# Editing an antibody against a putative excisionase

The target was a putative excisionase from Hyphomicrobiales, possibly a single domain of it: MDNYKTIVSISEIAHEYGVSRTTIYAEIKAKRLTAKKLGNRTLIRRTDAEAWYAALPDLDTSREAA

The starting binder was an antibody Fv, made of heavy-chain and light-chain variable domains: VH: EVQLQQSGPELVKPGASVKMSCKASGYTSTNAFVNWVKQSHGKSLEWIGRIYVKVDKTFYNQKFKGKATLTVDKSSRTAHMELRSLTSADSALYFCVRRDLDDPYGTAYWGQGTTVTVSS VL: DILLTQSPAILSVSPGERVSFSCRASQSVSSVFHWYQQRTNGSPRLVIKYASTLDSGIPSRFSGSGSGTDFTLSINSVESEDIADYYCQQDINLRSTFGGGTKLEIK

Predicted complex (target, then binder):
Amino acid sequence: MDNYKTIVSISEIAHEYGVSRTTIYAEIKAKRLTAKKLGNRTLIRRTDAEAWYAALPDLDTSREAA
Amino acid sequence: EVQLQQSGPELVKPGASVKMSCKASGYTSTNAFVNWVKQSHGKSLEWIGRIYVKVDKTFYNQKFKGKATLTVDKSSRTAHMELRSLTSADSALYFCVRRDLDDPYGTAYWGQGTTVTVSS
Amino acid sequence: DILLTQSPAILSVSPGERVSFSCRASQSVSSVFHWYQQRTNGSPRLVIKYASTLDSGIPSRFSGSGSGTDFTLSINSVESEDIADYYCQQDINLRSTFGGGTKLEIK
């Protein structure tokens, strides 16, 4: 792997965020997670993954407001 | 090149509040995090929290919930942090730290810091 | 909270020597781990991101390694401009913490 790599695989993102590869594919298909294809490989920028994770709904306190 | 200009030093009394600002210039986008970091007298760094500018969503260190409030004004490219109920423990140097998520290298830019001095 | 323990508190070296900074996390942070340099009277600046990737403009004498809980920043030939405090940061789960810092001195 290159030392300057800011692009990660689906497996790396799944591991780092504690989710399944299936979940990552579903988020890409739903266009909530930006990804690019290079042949058969799916490439994800780390900054796009950070934006995706930050935008996920909060678990929580909204049940009191609803 | 992104530059961050923080508001000037604050000398305040215990119990008061202070609101400091962090204005971005140069290239900026709303797809960014603005973090706030406290540096105490012993040079230790504490992460206070961050705001994701694009959707105006905040994430706080639990120690600073109720103490700090983070906001952003997208039109002026200015982030704010308010510290309330100040005590001498709040005397410190406060940095804003910006990361633009459209920058593929993910570079972090630091402001010059705002000094807060709480004195009776 | 994920504690980051930096050691030693002070490193004293001669110019041209290799130096290594250690940081240990209380639980795994994968590679979501960064190193910062802060010179006297300056703001911190990012040196190494994601454990091993140099930030733009950082000299190649800096390198980073590790994953999980044990991380190392290295300078393979210290120069006088490298005199600074060095801090580690973990950023897993959008809730960050910093280590206590290591001061680099020149003998």
């Amino acid at each position: 792997m290159d030392n300057y790599k800011t692009i990660v695989s689906i497996s790396e993102i799944a591991h780092e965020y504690g989710v399944s590869r299936t979940t990552i594919y579903a988020e890409i298909k739903a266009k909530r997670l930006t990804a690019k294809k290079l042949g058969n490989r799916t490439l994800i920028r780390r900054t796009d993954a950070e934006a995706w994770y930050a935008a996920l709904p909060d678990l929580d306190t909204s049940r009191e407001a609803a | 090149e992104v530059q961050l200009q923080q508001s000037g030093p604050e000398l305040v009394k215990p119990g008061a509040s202070v609101k400091m600002s962090c204005k971005a210039s140069g290239y900026t986008s709303t797809n960014a995090f603005v973090n706030w970091v406290k540096q105490s007298h012993g040079k230790s760094l504490e992460w206070i929290g961050r705001i994701y500018v694009k959707v105006d969503k905040t994430f706080y260190n639990q120690k600073f919930k109720g103490k700090a409030t983070l906001t952003v004004d997208k039109s002026s490219r200015t982030a704010h942090m308010e510290l309330r109920s100040l005590t001498s423990a709040d005397s410190a140097l406060y940095f804003c730290v910006r990361r633009d998520l459209d920058d593929p290298y993910g570079t972090a830019y630091w402001g010059q810091g705002t000094t807060v001095t709480v004195s009776s | 909270d994920i504690l980051l323990t930096q050691s030693p508190a002070i490193l004293s070296v001669s110019p041209g020597e290799r130096v290594s900074f250690s940081c240990r996390a209380s639980q795994s942070v994968s590679s979501v781990f960064h190193w910062y340099q802060q010179r006297t009277n300056g703001s911190p600046r990012l040196v190494i991101k994601y454990a091993s990737t140099l930030d733009s403009g950082i000299p190649s004498r800096f390198s980073g390694s590790g994953s999980g809980t044990d991380f190392t920043l290295s300078i393979n030939s210290v120069e006088s401009e490298d005199i600074a405090d060095y801090y580690c940061q973990q950023d897993i789960n959008l809730r960050s913490t910093f280590g206590g810092g290591t001061k680099l001195e020149i003998k």

Numbering runs sequentially along each chain, not by an antibody scheme. Binder residues carry a heavy-chain or light-chain label, and the others belong to the target. All structures and outcomes here came from computational prediction, not from an assay.

The site centred on the target's helical stretch from Arg46 to Ala55. It also took in the following loop through Asp58, the N-terminal loop from Asp2 to Lys5, and a helical patch around Glu16.

At the start, heavy-chain Phe33, Tyr52, Phe59 and Leu101 covered a surface formed largely by the target's Ala51, Ala54 and Ala55. Heavy-chain Arg99 formed a salt bridge with Glu50, and heavy-chain Lys57 with Asp58. Light-chain Tyr50 lay against Arg46 and hydrogen-bonded to Glu50, while light-chain Leu94 met the target's Tyr53 and Ala54.

Each candidate was built on the best design so far, the incumbent. Its edits were carried forward only if it became the new incumbent.

## Light-chain S31D

Light-chain S31D was predicted to weaken binding. The original serine, in CDR-L1, had no steady contact with the target. With aspartate there, the complex could not be modelled reliably, leaving no contacts to explain the drop.

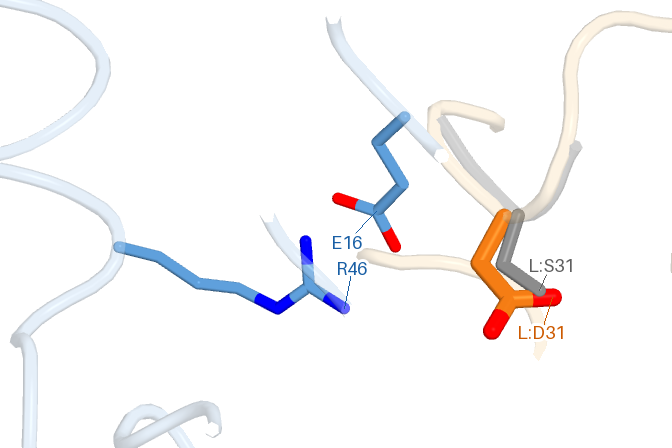
Light-chain S31D laid onto the incumbent's pose near Glu16 and Arg46, with the old side chain gray, the new one orange and target residues blue. Only one of the repeated predictions is pictured each time, with dashes for its possible hydrogen bonds; the text goes by what most predictions agree on, which may be fewer bonds.

## Heavy-chain A32S

Against the incumbent, heavy-chain A32S was computed to be about equivalent. Neither side chain at this CDR-H1 position held a contact with the target, so the added hydroxyl apparently had little to offer. The starting design stayed.

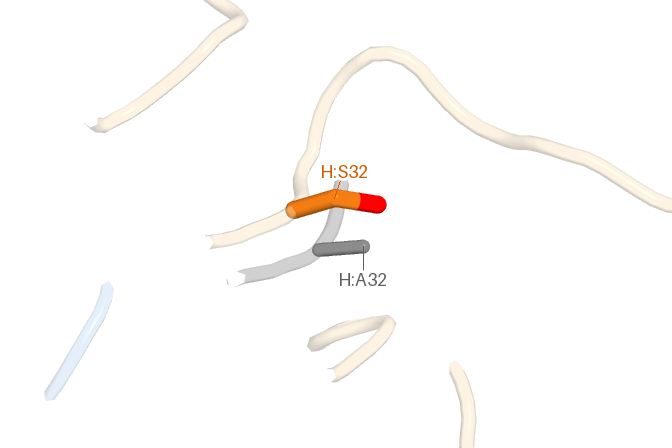
Heavy-chain A32S, with no target residue close enough to draw.

## Heavy-chain Y52V + light-chain Y50D + L94W

With heavy-chain Y52V + light-chain Y50D + L94W in the binder, predicted affinity fell sharply. The edits shrank the CDR-H2 ring covering the target's alanines, replaced the CDR-L2 ring against Arg46 with an acid, and enlarged the CDR-L3 residue beside the target's Tyr53. No dependable pose emerged, and the blame could not be divided.

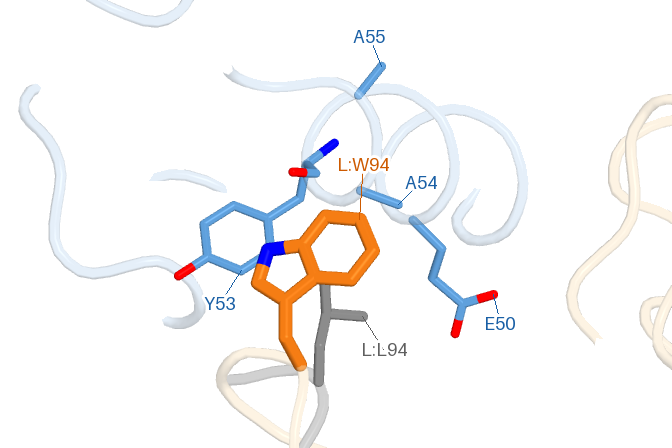
Light-chain L94W laid onto the incumbent's pose, beside the target's Glu50, Tyr53, Ala54 and Ala55.

## Heavy-chain P104I + light-chain S30V + L54N

As for heavy-chain P104I + light-chain S30V + L54N, modelled binding got worse. In CDR-H3, isoleucine rested against Arg45, which proline had only grazed. Light-chain position 30 stayed marginal to Glu16, and light-chain position 54 lost its faint touch on Asn3. The pose shifted, bringing light-chain Tyr50 against Tyr4. These contacts did not explain the decline, though removing a proline may have loosened the loop.

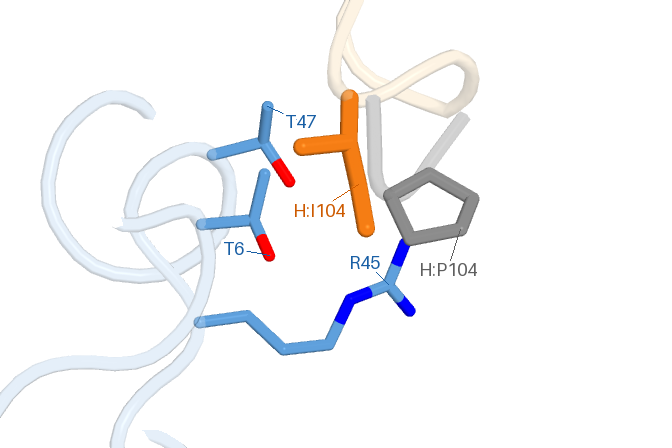
Heavy-chain P104I near the target's Thr6, Arg45 and Thr47.

## Heavy-chain F59K + light-chain T53Y

Heavy-chain F59K + light-chain T53Y was predicted to strengthen binding. In CDR-H2, a phenylalanine on Ala54 gave way to a lysine that formed a salt bridge with Asp58. In CDR-L2, threonine had met only Asn3, whereas the larger tyrosine spread across Asp2, Tyr4 and Lys5.

The pose shifted too, moving light-chain Leu94 from Ala54 toward Glu50. Charge pairing and broader coverage could both have helped, but neither edit was tested alone. This candidate became the incumbent.

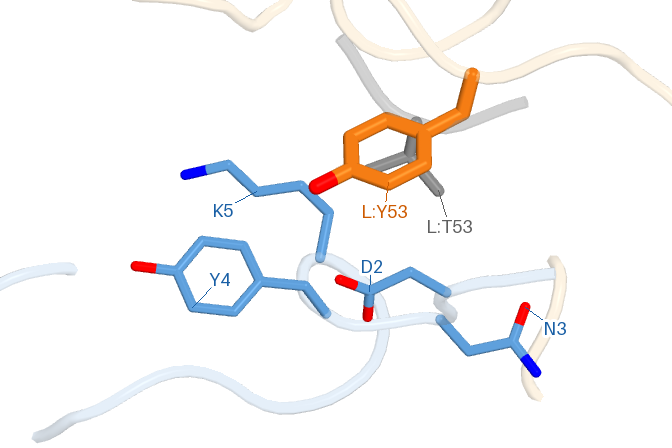
Light-chain T53Y beside the target's Asp2, Asn3, Tyr4 and Lys5.

## Light-chain S30N

Compared with the new incumbent, light-chain S30N came out better in the prediction. Serine had brushed Glu16, and asparagine made no steady contact, so the benefit was probably indirect. In the shifted pose, light-chain Tyr53 gave up Lys5 but hydrogen-bonded to the backbone of Tyr4, and light-chain Tyr50 left Arg46. The edit was carried forward.

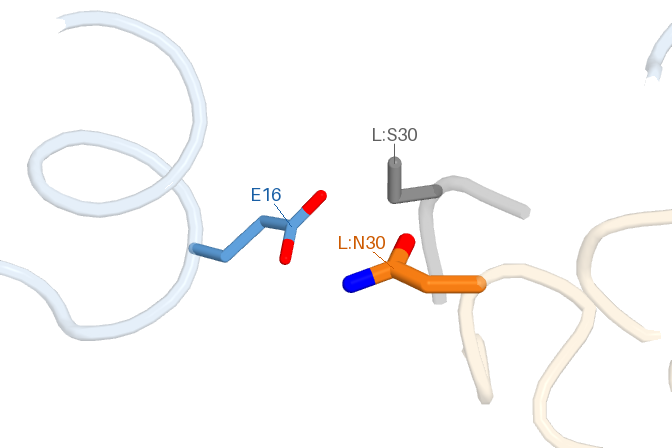
Light-chain S30N near the target's Glu16.

## Heavy-chain F33L + Y52F + light-chain L94T

Putting heavy-chain F33L + Y52F + light-chain L94T into the binder lowered predicted affinity. Heavy-chain Phe52 kept the tyrosine's alanine contacts. However, heavy-chain Leu33 scarcely reached Glu50 and Ala54, which the ring had covered, and light-chain Thr94 lost the target's Tyr53 and only skimmed Glu50. The pose shifted, and thinner packing was a plausible cause of the decline.

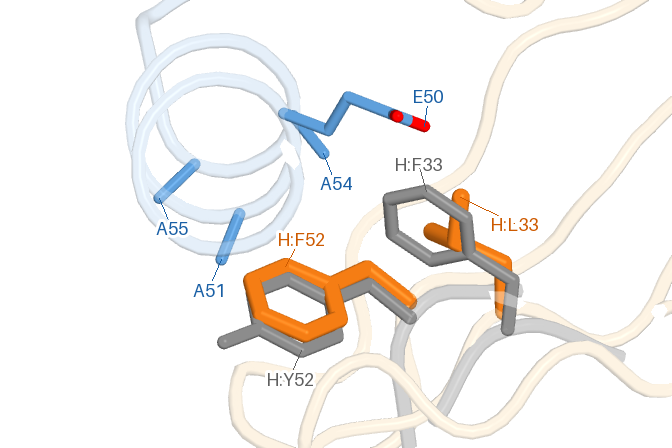
Heavy-chain Y52F + F33L beside the target's Glu50, Ala51, Ala54 and Ala55.

## Heavy-chain V55L + D102S + Y105E

When it came to heavy-chain V55L + D102S + Y105E, computed binding worsened. The leucine made fuller contact with Ala55, and the serine preserved a backbone hydrogen bond to Arg45. The glutamate, though, hardly reached Tyr4, where the CDR-H3 tyrosine had lain across Tyr4 and Thr6. Losing that aromatic surface may have hurt, as may heavy-chain Tyr52 slipping off Ala55.

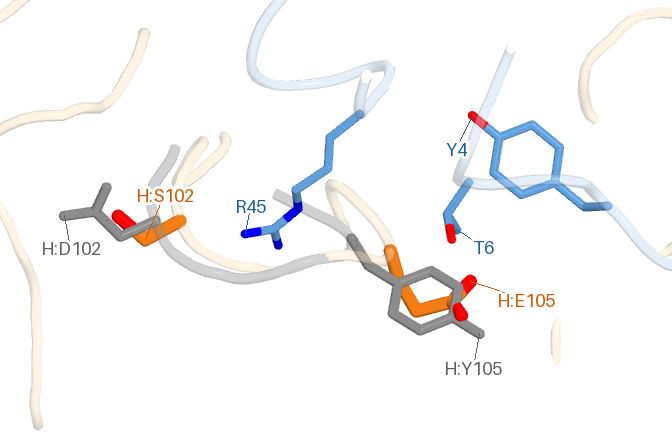
Heavy-chain Y105E + D102S near the target's Tyr4, Thr6 and Arg45.

## Light-chain V32R

Light-chain V32R left predicted binding about unchanged. Valine had no steady contact, while arginine reached from CDR-L1 to form salt bridges with Glu16 and Glu50. It also came close to the target's positive Arg46, and light-chain Tyr53 lost its hydrogen bond to Tyr4. Those costs may have cancelled the attraction, and the edit was not kept.

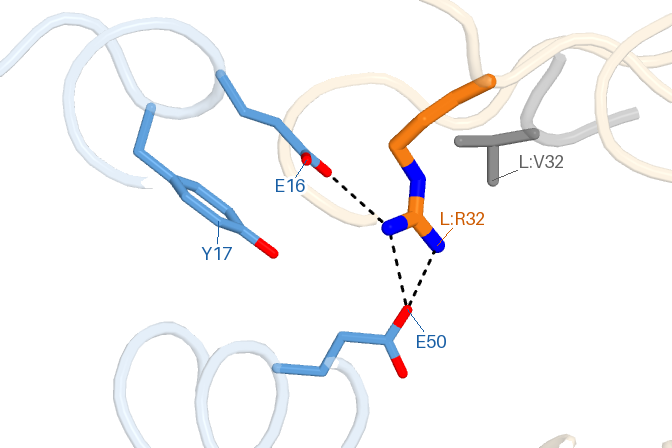
Light-chain V32R beside the target's Glu16, Tyr17 and Glu50.

## Heavy-chain T58S + K59R + P104R

Set against the incumbent, heavy-chain T58S + K59R + P104R was computed to be far worse. Heavy-chain position 58 stayed out of contact, and heavy-chain Arg59 retained the Asp58 salt bridge. Heavy-chain Arg104 only grazed Tyr4, replacing proline's light touches on Thr6, Arg45 and Thr47. As the pose shifted, heavy-chain Tyr105 lost Tyr4 and Thr6, and heavy-chain Tyr52 lost Ala55. A disturbed CDR-H3 was one possible cause.

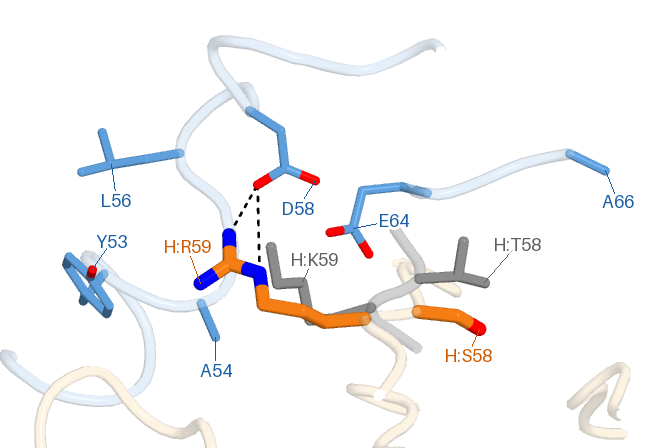
Heavy-chain K59R + T58S near target residues including Tyr53, Ala54, Leu56 and Asp58.

## Light-chain Y50W

With light-chain Y50W in place, predicted affinity fell. Tryptophan met Tyr4 just as tyrosine had, but heavy-chain Tyr105 and light-chain Tyr53 both lost their packing against that residue. The larger ring seemed to crowd out its neighbours.

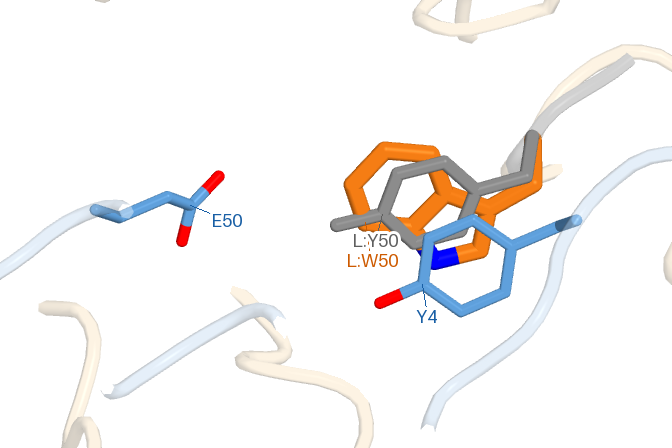
Light-chain Y50W beside the target's Tyr4 and Glu50.

## Light-chain S31T

Turning to light-chain S31T, modelled binding got worse. Serine had lightly touched Asp2, and threonine made no steady contact. So small a difference did not account for the result.

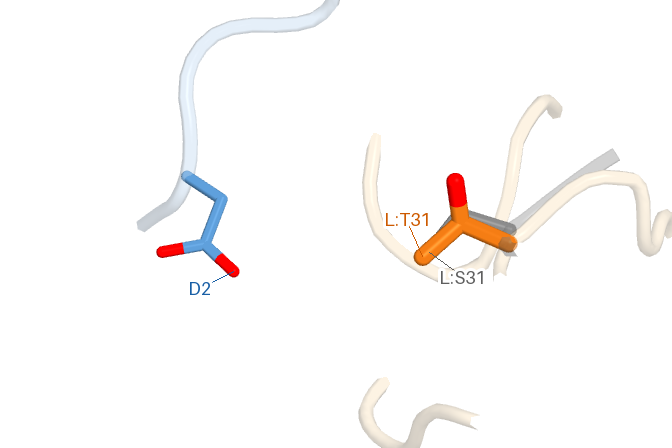
Light-chain S31T near the target's Asp2.

## Heavy-chain Y52M + light-chain Y50L + L94H

Heavy-chain Y52M + light-chain Y50L + L94H was predicted to weaken binding greatly. The edits removed the rings on the target's alanines and on Tyr4, and put a polar residue where leucine had met the target's Glu50 and Tyr53. No trustworthy pose resulted. This second setback at the same positions suggested that at least one needed something close to its original side chain.

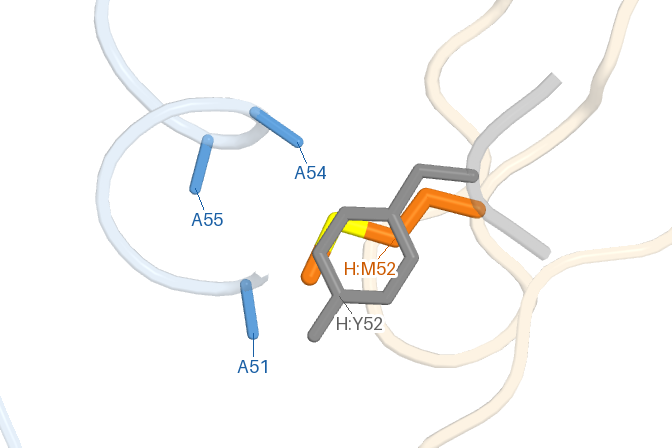
Heavy-chain Y52M beside the target's Ala51, Ala54 and Ala55.

## Heavy-chain L101M

Relative to the incumbent, heavy-chain L101M was computed to be worse. In CDR-H3, leucine had nestled against Thr47 and Ala51, with backbone hydrogen bonds to Arg45 and Thr47. Methionine kept the Thr47 contacts, lost the Arg45 bond and exchanged Ala51 for Glu50. Heavy-chain Phe33 lost Glu50, and heavy-chain Tyr52 lost Ala54. Leucine's compact, branched shape probably fitted better, and a new salt bridge from heavy-chain Asp102 to Arg45 did not compensate.

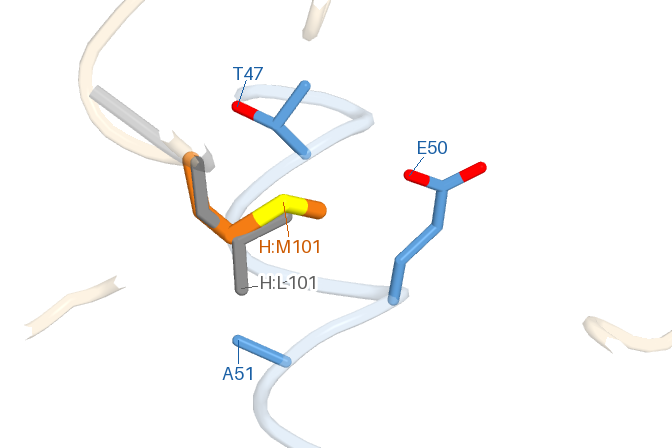
Heavy-chain L101M beside the target's Thr47, Glu50 and Ala51.

## Light-chain S31D + V32R + N93G

When light-chain S31D + V32R + N93G went into the binder, predicted affinity rose. The arginine again bridged Glu16 and Glu50. The aspartate, replacing a serine that brushed Asp2, paired with Arg46. Each also lay near a like charge, but together they offered a complement to this mixed-charge patch. In CDR-L3, asparagine had only skimmed the target's Tyr53, whereas glycine made a backbone-to-backbone hydrogen bond with Glu16 in the shifted pose.

Light-chain V32R alone had been neutral, so the gain apparently required one or both of its companions. Light-chain S31D alone had fared worse in the starting design, suggesting that context mattered. All three edits passed into the new incumbent.

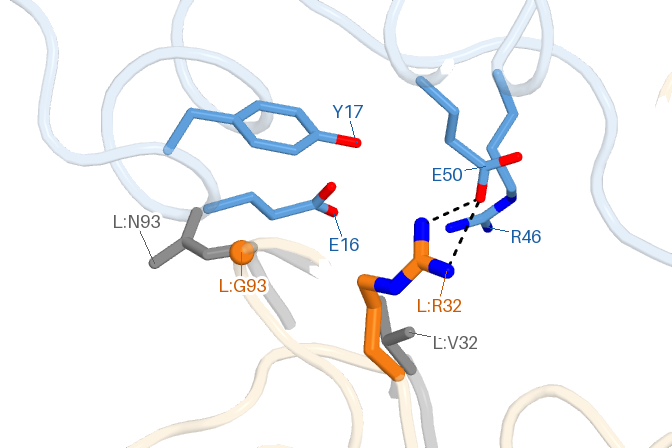
Light-chain V32R + N93G near the target's Glu16, Tyr17, Arg46 and Glu50, with the previous binder laid onto the new pose.

## Heavy-chain R50S + light-chain R32Y

As for heavy-chain R50S + light-chain R32Y, computed binding declined. The serine lost arginine's slight contact with the target's Tyr53 and Ala54. The tyrosine lay against Glu16 and Arg46 and hydrogen-bonded to both, but a neutral ring could not supply the salt bridges to Glu16 and Glu50. That loss was a likely contributor, though the edits were not separated.

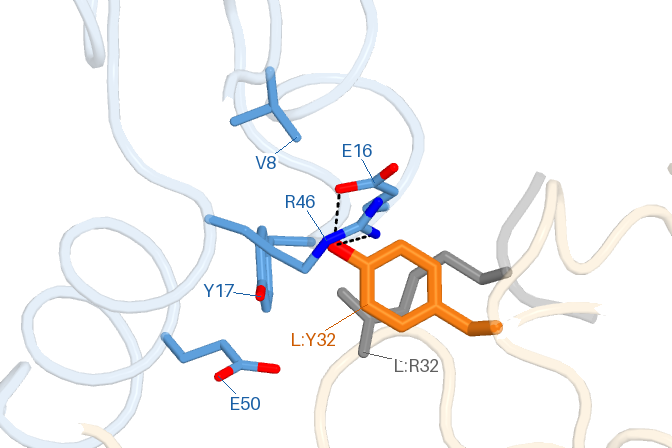
Light-chain R32Y near the target's Val8, Glu16, Tyr17, Arg46 and Glu50.

## Heavy-chain L101F + light-chain Y50F + I92Y

Heavy-chain L101F + light-chain Y50F + I92Y weakened predicted binding substantially. Heavy-chain Phe101 kept leucine's packing and added Glu50, which heavy-chain Phe33 lost, echoing the methionine variant. Light-chain Phe50 retained Tyr4 and Arg46. Light-chain Tyr92 stayed against Glu16 and gained a hydrogen bond to His15, but light-chain Asn30 lost the bond it had by then formed there, and light-chain Gly93 lost its bond to Glu16. The bulkier residues may have displaced useful contacts.

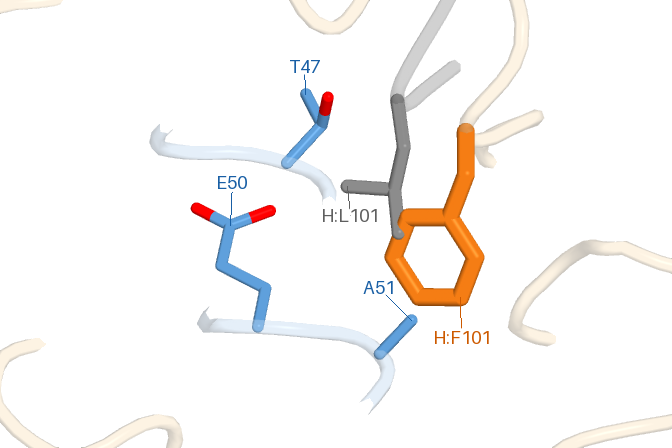
Heavy-chain L101F beside the target's Thr47, Glu50 and Ala51.

## Heavy-chain Y52F + light-chain D31S

Next to the incumbent, heavy-chain Y52F + light-chain D31S was predicted to be worse. Phenylalanine again preserved the alanine contacts. Restoring serine relieved the like-charge approach to Glu16 but removed the Arg46 salt bridge, and light-chain Ile92 left Glu16 as the pose shifted. This fitted a useful role for the aspartate, although the missing tyrosine hydroxyl could also have mattered.

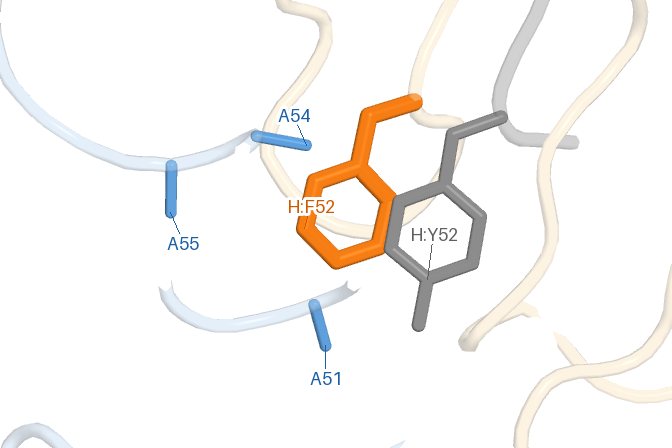
Heavy-chain Y52F beside the target's Ala51, Ala54 and Ala55.

## The best design

The best design carried heavy-chain F59K and light-chain S30N + S31D + V32R + T53Y + N93G. It was predicted to bind far better than the start, with a confidently modelled interface.

Its sequence was: VH: EVQLQQSGPELVKPGASVKMSCKASGYTSTNAFVNWVKQSHGKSLEWIGRIYVKVDKTKYNQKFKGKATLTVDKSSRTAHMELRSLTSADSALYFCVRRDLDDPYGTAYWGQGTTVTVSS VL: DILLTQSPAILSVSPGERVSFSCRASQSVNDRFHWYQQRTNGSPRLVIKYASYLDSGIPSRFSGSGSGTDFTLSINSVESEDIADYYCQQDIGLRSTFGGGTKLEIK

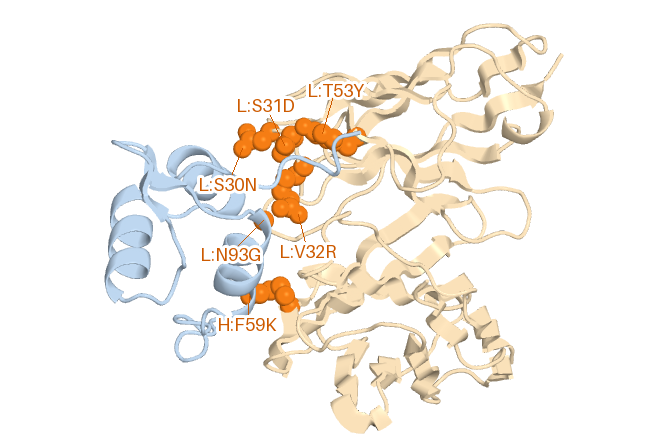
The final complex, with the target pale blue, the binder pale orange and side chains that differ from the start shown as orange spheres.

## What this target wants

On the target's helix from Thr47 to Ala55, the predictions favored close hydrophobic coverage: rings at heavy-chain 33 and 52, and leucines at heavy-chain 101 and light-chain 94. Around the N-terminal loop, they favored tyrosines at light-chain 50 and 53 and heavy-chain 105.

The charged residues were best met by complementary partners: heavy-chain Lys59 for Asp58, heavy-chain Arg99 for Glu50, and light-chain Arg32 for Glu16 and Glu50, alongside light-chain Asp31 for Arg46. Light-chain Asn30 and Gly93 supplied hydrogen bonds to His15 and the Glu16 backbone. Of the retained edits, only light-chain S30N improved the prediction on its own.

The predictions argued against tryptophan at light-chain 50, methionine at heavy-chain 101 and threonine at light-chain 31. More tentatively, they discouraged replacing heavy-chain Pro104 or changing several central packing residues together. They favored side chains that added contacts while leaving their neighbours' contacts intact.